The binder covers the N-terminal stretch of ribosomal protein L38E from Thermoproteaceae: a loop mixing charged and hydrophobic side chains, the helix that follows it, and parts of the neighboring strands.

Target sequence: MPKEIFLVELWKKYGEKAQVVRVKRYEDFVKLKARLSGYLYTIRVPPDKAEQLISELKAKNVKVEEV

Starting antibody Fv: VH: QVQLQQSGPRLVRPSQTLSLTCAISGDSVGKSYALWSWIRQSPSRGLEWLGRTYYRDRWNNDYAVSVKSRITVNPDTSRNQFTLQLNSVTPEDTALYYCAREYTTGDSLYPAYWGQGTLVTVSS VL: QSALTQPASVSGSPGQSITISCTGTSSDILIIKYITWYQQHPDKAPKVLLYYVTNRASGVSSRFSGSKSGNTASLTISGLQAEDQADYHCSSVADEDIIVFGGGTKLTVL

In silico complex, binder last:
Amino acid sequence: MPKEIFLVELWKKYGEKAQVVRVKRYEDFVKLKARLSGYLYTIRVPPDKAEQLISELKAKNVKVEEV
Amino acid sequence: QVQLQQSGPRLVRPSQTLSLTCAISGDSVGKSYALWSWIRQSPSRGLEWLGRTYYRDRWNNDYAVSVKSRITVNPDTSRNQFTLQLNSVTPEDTALYYCAREYTTGDSLYPAYWGQGTLVTVSS
Amino acid sequence: QSALTQPASVSGSPGQSITISCTGTSSDILIIKYITWYQQHPDKAPKVLLYYVTNRASGVSSRFSGSKSGNTASLTISGLQAEDQADYHCSSVADEDIIVFGGGTKLTVL
């Protein structure tokens, strides 16, 4: 069951521990989905924030997949 | 421009279900960035956030742990309103109930626009 | 016990500055970053003063300012006026975007 997280710093708590983070790009925003122990934590962010988050996650060796 | 209109006072008996409605003008309950919540206030516990509903690909809910087993917050897109249902009430549920529209930017999340409040008394 | 602790009351004289604290009671360091402050006059709904610790809501006087240090956020009211007599609340965001409020502070202007 997906869970929407509205705050970036709260979502990062889940993203940094995720088994995989999947990235889907839309016209005006990017959706990041962190899969963690059967839960899916989702956030919607502007594209520039998304690139910052993706870079931070990769630096922490989190698996990131584009969809 | 967003305005939230609540109904007048309620008297409810213990064990019954409390139902409240909040009518929205100046916005649509179904807008994907809008968050619609209920908050109550009592002398003994102060302000207490209860839960919200919002549309993101589907309707979603978040509920405070203290009421999660008894609460439902539902949208009504045809009437442009949202409702609170609180089951199995006790005198501890006596409070002034507010509906609110929450604001979020990724770096903030808070109830920005508040209704006028509905006094609910739970009494035999 | 509330996740946010406020003093029950504070007082000050016209023209003075006063500060109201809001302290997180858990090790969740994110809670203080998202502090929102509200003013509530009798028989009225709360009104947002500040959000994200320091940002003033539209139309709010610059006499109201916010800060944080450690696990405590503070609302400062300078040039205290009679109409500032009200209840003041803080709120923040906990896990899963749950909103939590402090217990409230009654400000008396002497």

Numbering runs sequentially along each chain, without an antibody scheme. Binder residues are marked heavy or light, and unmarked residues belong to the target. At the start, heavy L35, heavy Y54 and heavy R56 gather around target F6, while heavy L109, light Y34 and light V93 meet L7. All structures and binding effects here are computed predictions, not measurements.

Light D95E, in CDR-L3, is expected to leave binding as is. The longer acid keeps the salt bridge to K13 and adds a hydrogen bond to Y14, to no evident benefit. A substitution enters the parent sequence, the best design so far, only if it improves predicted binding, so this one is set aside.

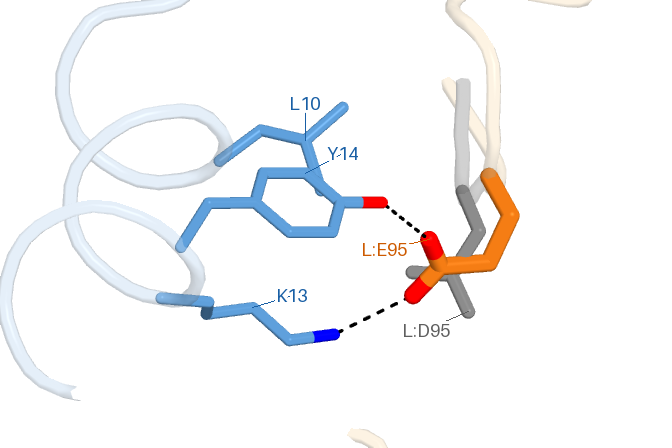
Light D95E near L10, K13 and Y14, with the old side chain gray, the new one orange and target residues blue. These views use one predicted model apiece and draw its polar contacts as dashes; only those that persist from model to model count as bonds in the text.

Were the binder to take on light Y34R, the predicted result would be no change in binding. This CDR-L1 tyrosine lies against L7 and E9, whereas arginine only grazes L7. The contacts do not explain why that loss is tolerated.

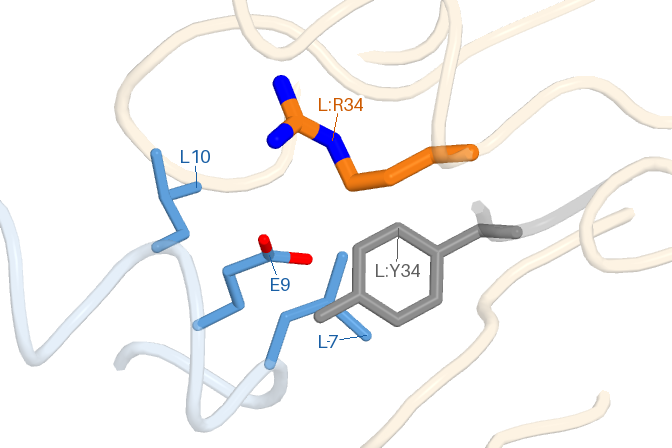
Light Y34R beside target L7, E9 and L10.

The modelled complex with the heavy R58I mutant is likely no tighter or looser than the parent's. Isoleucine gives up a CDR-H2 hydrogen bond to the backbone of P2 and finds no lasting partner, suggesting that the bond contributes little.

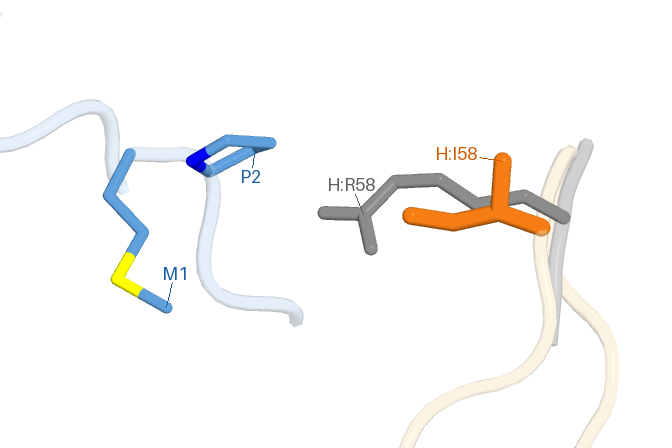
Heavy R58I near target M1 and P2.

If the binder carries light K33R, it is predicted to bind just as strongly. Both side chains are long and positive, and both rest against E9 from CDR-L1.

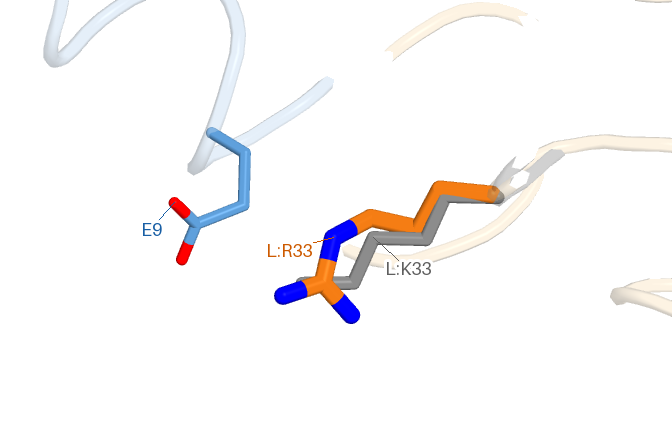
Light K33R beside target E9.

From what the model says, light D95N likely has no effect on binding. The salt bridge to K13 becomes a hydrogen bond, so a neutral polar group may suffice. New contacts elsewhere, including a bridge from heavy D107 to K49, could also compensate.

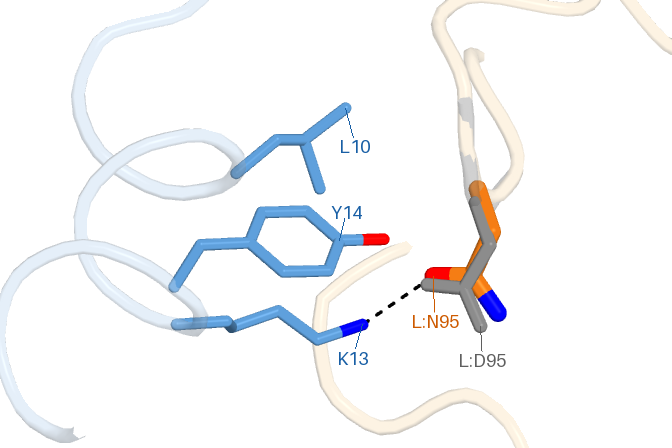
Light D95N with target L10, K13 and Y14.

Heavy D57E is expected to leave binding unchanged. Aspartate in CDR-H2 pairs with both K31 and R44, while glutamate pairs with K31 alone. Engaging both appears unnecessary.

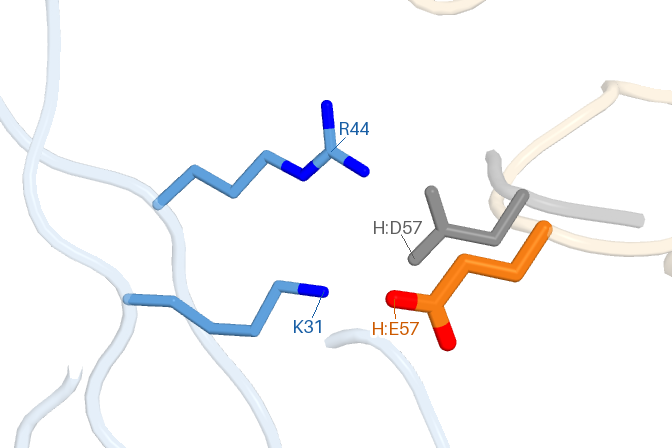
Heavy D57E with target K31 and R44.

Were the binder to take on light D97M, the predicted result would be improved binding. This CDR-L3 position loses its hydrogen bond to the backbone of F6, but stays against I5 and F6 and now reaches L10. Methionine probably suits these hydrophobic neighbors better than a carboxylate, which is costly to strip of water. The mutant becomes the parent sequence.

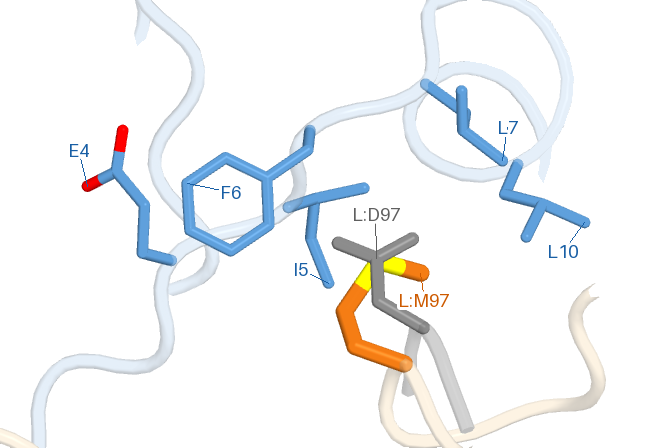
Light D97M among target E4, I5, F6, L7 and L10.

The computed complex bearing heavy Y54W is likely about as tight as the parent's. Either ring contacts E4 and F6 from CDR-H2. Nearby changes may offset each other, as heavy Y33 gains contact with F6 and heavy R56 loses it.

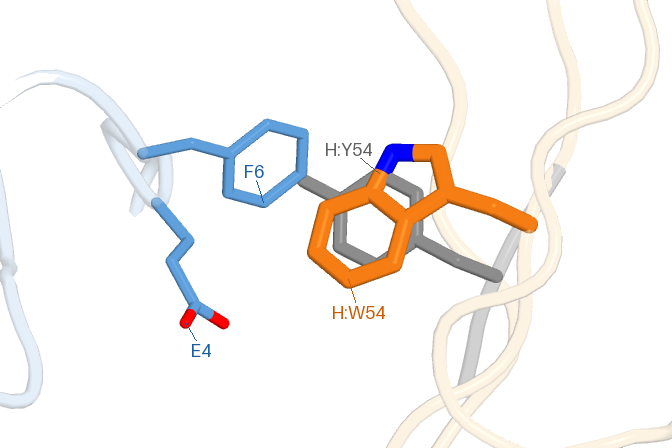
Heavy Y54W beside target E4 and F6.

If the binder carries heavy D57W, it is predicted to bind less strongly. Tryptophan leans on R44 but cannot form the salt bridges to K31 and R44. Since glutamate is tolerated, the missing negative charge is a plausible cause, though added bulk may also matter.

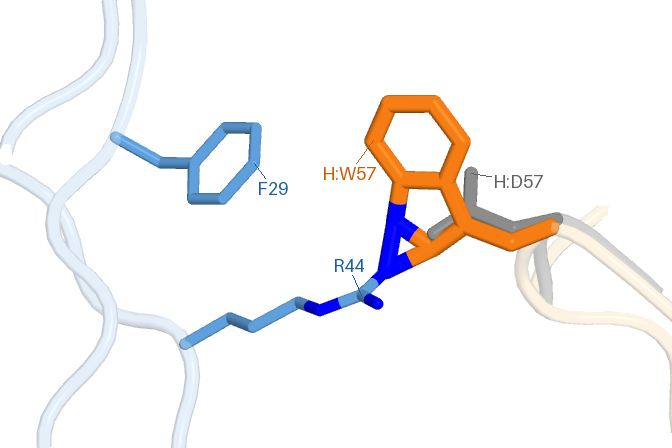
Heavy D57W near target F29 and R44, with the old binder laid onto the new pose.

According to the model, heavy Y33G likely enhances binding. The CDR-H1 tyrosine has no persistent target contact, and glycine only brushes F6, so direct contacts explain little. Removing the ring may let the antibody settle differently: light I31 now meets E9 and L10, and light D28 gains a backbone hydrogen bond with K13. Meanwhile heavy D57 lets go of K31, and light L30 of L10. This substitution joins light D97M in the parent sequence.

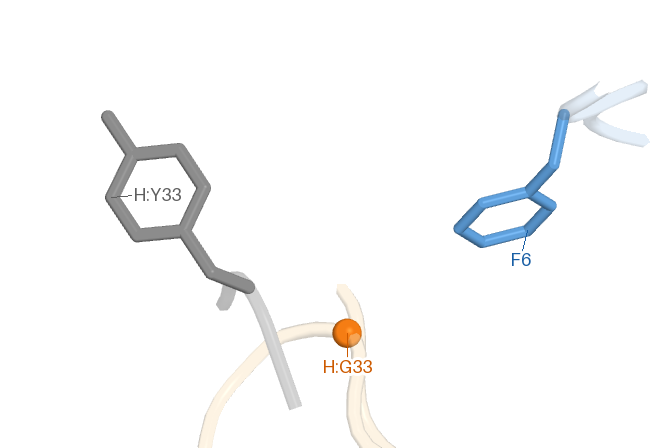
Heavy Y33G near target F6.

Light A94L is expected to weaken binding. Both side chains hardly reach L10 from CDR-L3, yet the newly gained contacts of light D28 and light I31 disappear, even as the heavy D57 bridge to K31 returns. The larger residue may disturb how the light-chain loops sit.

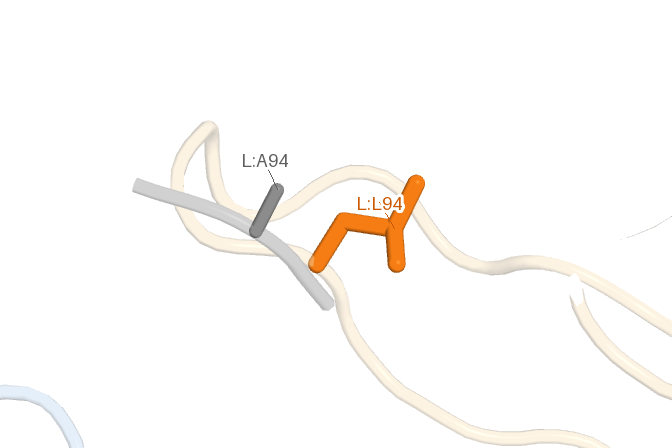
Light A94L, with no target residue close enough to draw.

Were the binder to take on heavy G106L, predicted binding would improve. The backbone-to-backbone hydrogen bond between this CDR-H3 position and V8 survives, and leucine adds packing against V8 and V45. It probably covers a hydrophobic patch that glycine leaves bare. The substitution is carried into the parent sequence.

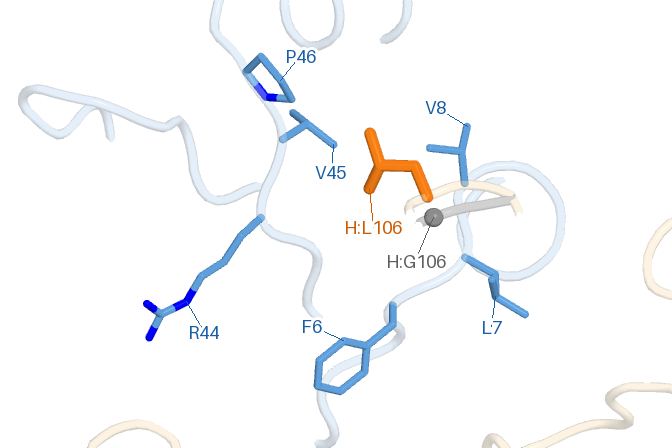
Heavy G106L among target F6, L7, V8, R44, V45 and P46.

The modelled complex with the light E96L mutant is likely no different in strength from the parent's. Leucine in CDR-L3 retains contact with K3 and the backbone hydrogen bond with Y14. It loses the salt bridge to K3 and the hydrogen bond to Y41, which apparently bring little net benefit.

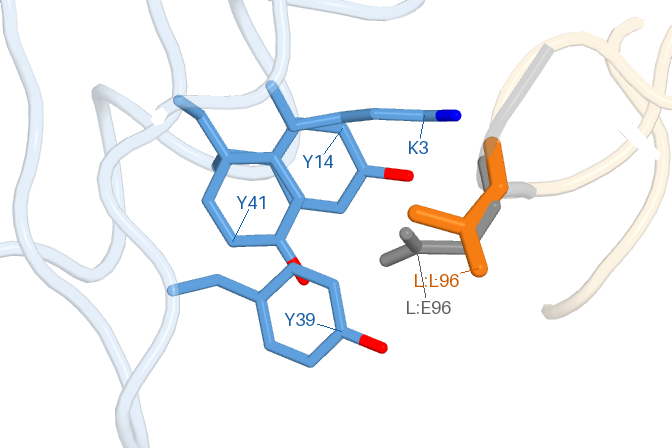
Light E96L with target K3, Y14, Y39 and Y41.

With heavy T104K, the binder is predicted to hold the target just as strongly. Both residues touch F6 from CDR-H3, and the added charge finds no salt bridge. Around F6, heavy L109 gains contact as heavy R56 loses it.

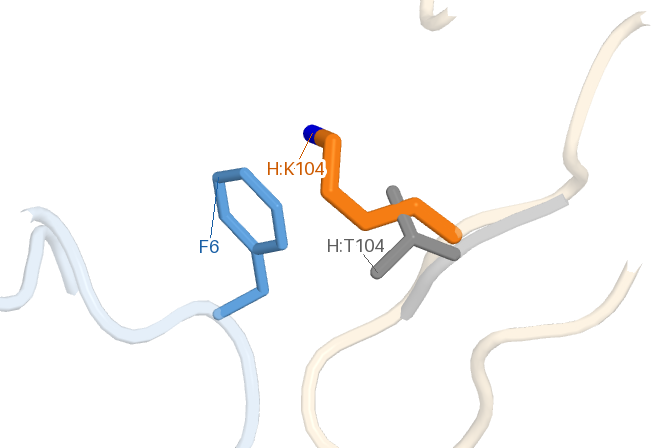
Heavy T104K beside target F6.

From what the model says, light E96F likely does not affect binding. The ring lies against K3, Y39 and Y41, replacing glutamate's polar bonds with packing in what seems an even trade.

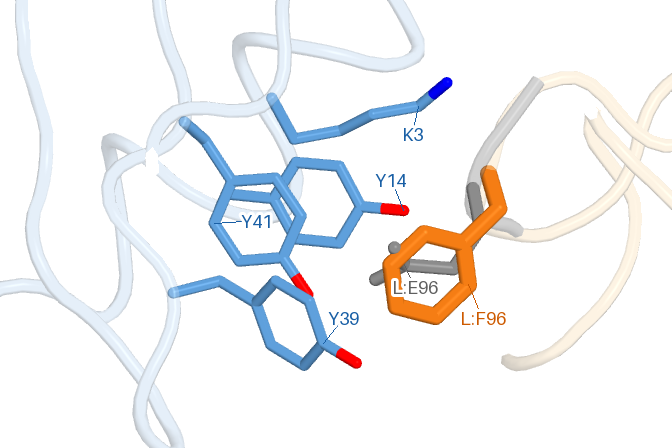
Light E96F with target K3, Y14, Y39 and Y41.

Heavy N61G is expected to leave binding as is. This CDR-H2 position only skims K3 before and after, so there is probably little to lose by removing its side chain.

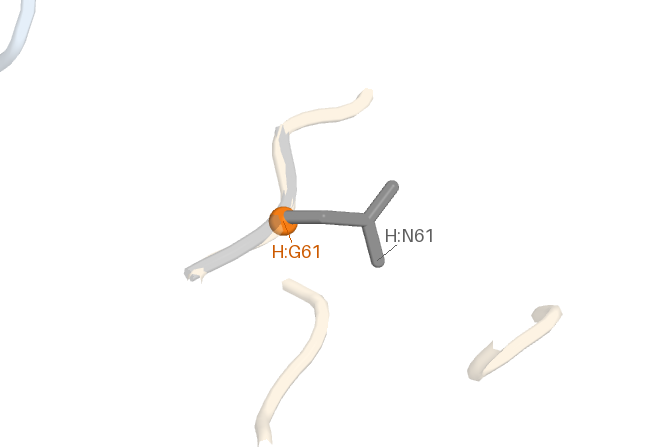
Heavy N61G, with no target residue near enough to show.

Were the binder to take on heavy L106D, the predicted result would be weaker binding. Aspartate keeps the backbone hydrogen bond and contact with V8 but loses V45. Glycine also misses V45 and fares worse than leucine, which supports a role for nonpolar packing there. Placing a charge against valine may cost something further.

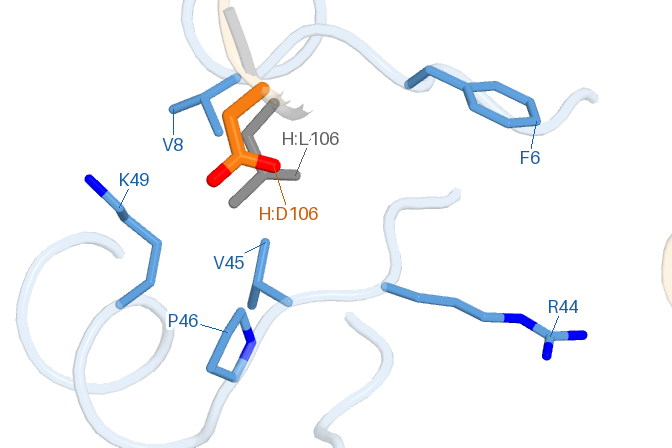
Heavy L106D among target F6, V8, R44, V45, P46 and K49.

The computed complex bearing heavy S108P is likely looser than the parent's. Neither residue does more than graze L7, but proline restricts the backbone and may reshape CDR-H3. Although heavy D107 gains a hydrogen bond to the V8 backbone, light Y34 loses its bond to the L10 backbone and light D95 its bridge to K13.

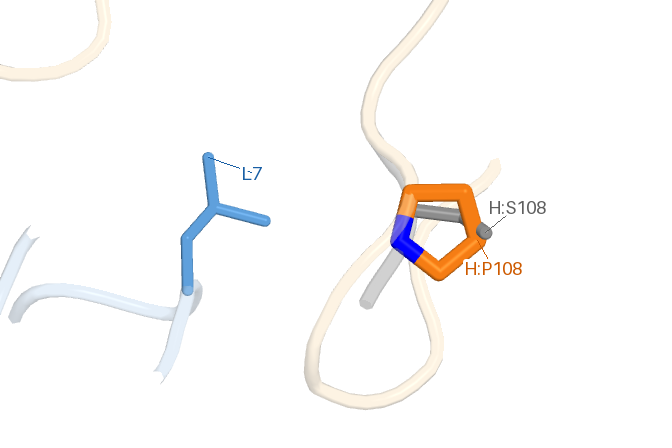
Heavy S108P near target L7.

The best design combines light D97M, heavy Y33G and heavy G106L. It is predicted to bind far better than the start, and its interface is modelled with confidence.

Final sequence: VH: QVQLQQSGPRLVRPSQTLSLTCAISGDSVGKSGALWSWIRQSPSRGLEWLGRTYYRDRWNNDYAVSVKSRITVNPDTSRNQFTLQLNSVTPEDTALYYCAREYTTLDSLYPAYWGQGTLVTVSS VL: QSALTQPASVSGSPGQSITISCTGTSSDILIIKYITWYQQHPDKAPKVLLYYVTNRASGVSSRFSGSKSGNTASLTISGLQAEDQADYHCSSVADEMIIVFGGGTKLTVL

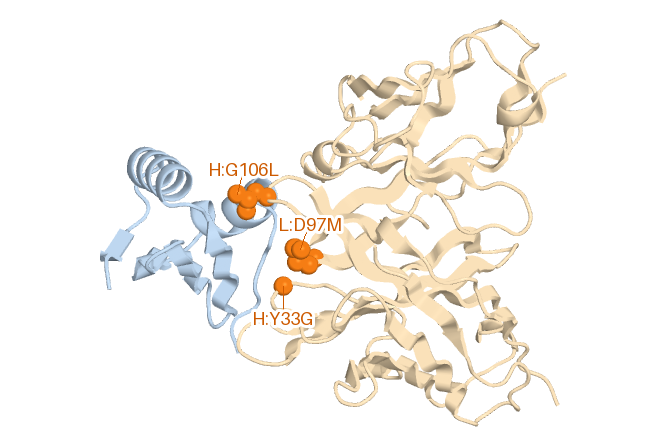
The final complex, with the target pale blue, the binder pale orange and side chains that differ from the start as orange spheres.

The predictions favor a binder that covers the target's hydrophobic run from I5 to V8, together with V45. That means methionine at light 97 against I5 and F6, and leucine at heavy 106 against V8 and V45, with its backbone hydrogen bond intact. Heavy L35 and either tyrosine or tryptophan at heavy 54 also cover F6, while heavy L109 and light V93 meet L7. Glycine is preferred to tyrosine at heavy 33, probably for indirect reasons.

Around this core, heavy R56 pairs with E4, heavy D62 with K3 and light K33 with E9. An acid at heavy 57, within reach of R44 or K31, is favored over tryptophan. Light 95 accepts an acid or an amide, and light 96 accepts acidic, aliphatic or aromatic side chains without clear preference. The predictions argue against aspartate on the hydrophobic patches, and against leucine at light 94 or proline at heavy 108, where residues that scarcely contact the target can still unsettle the interface.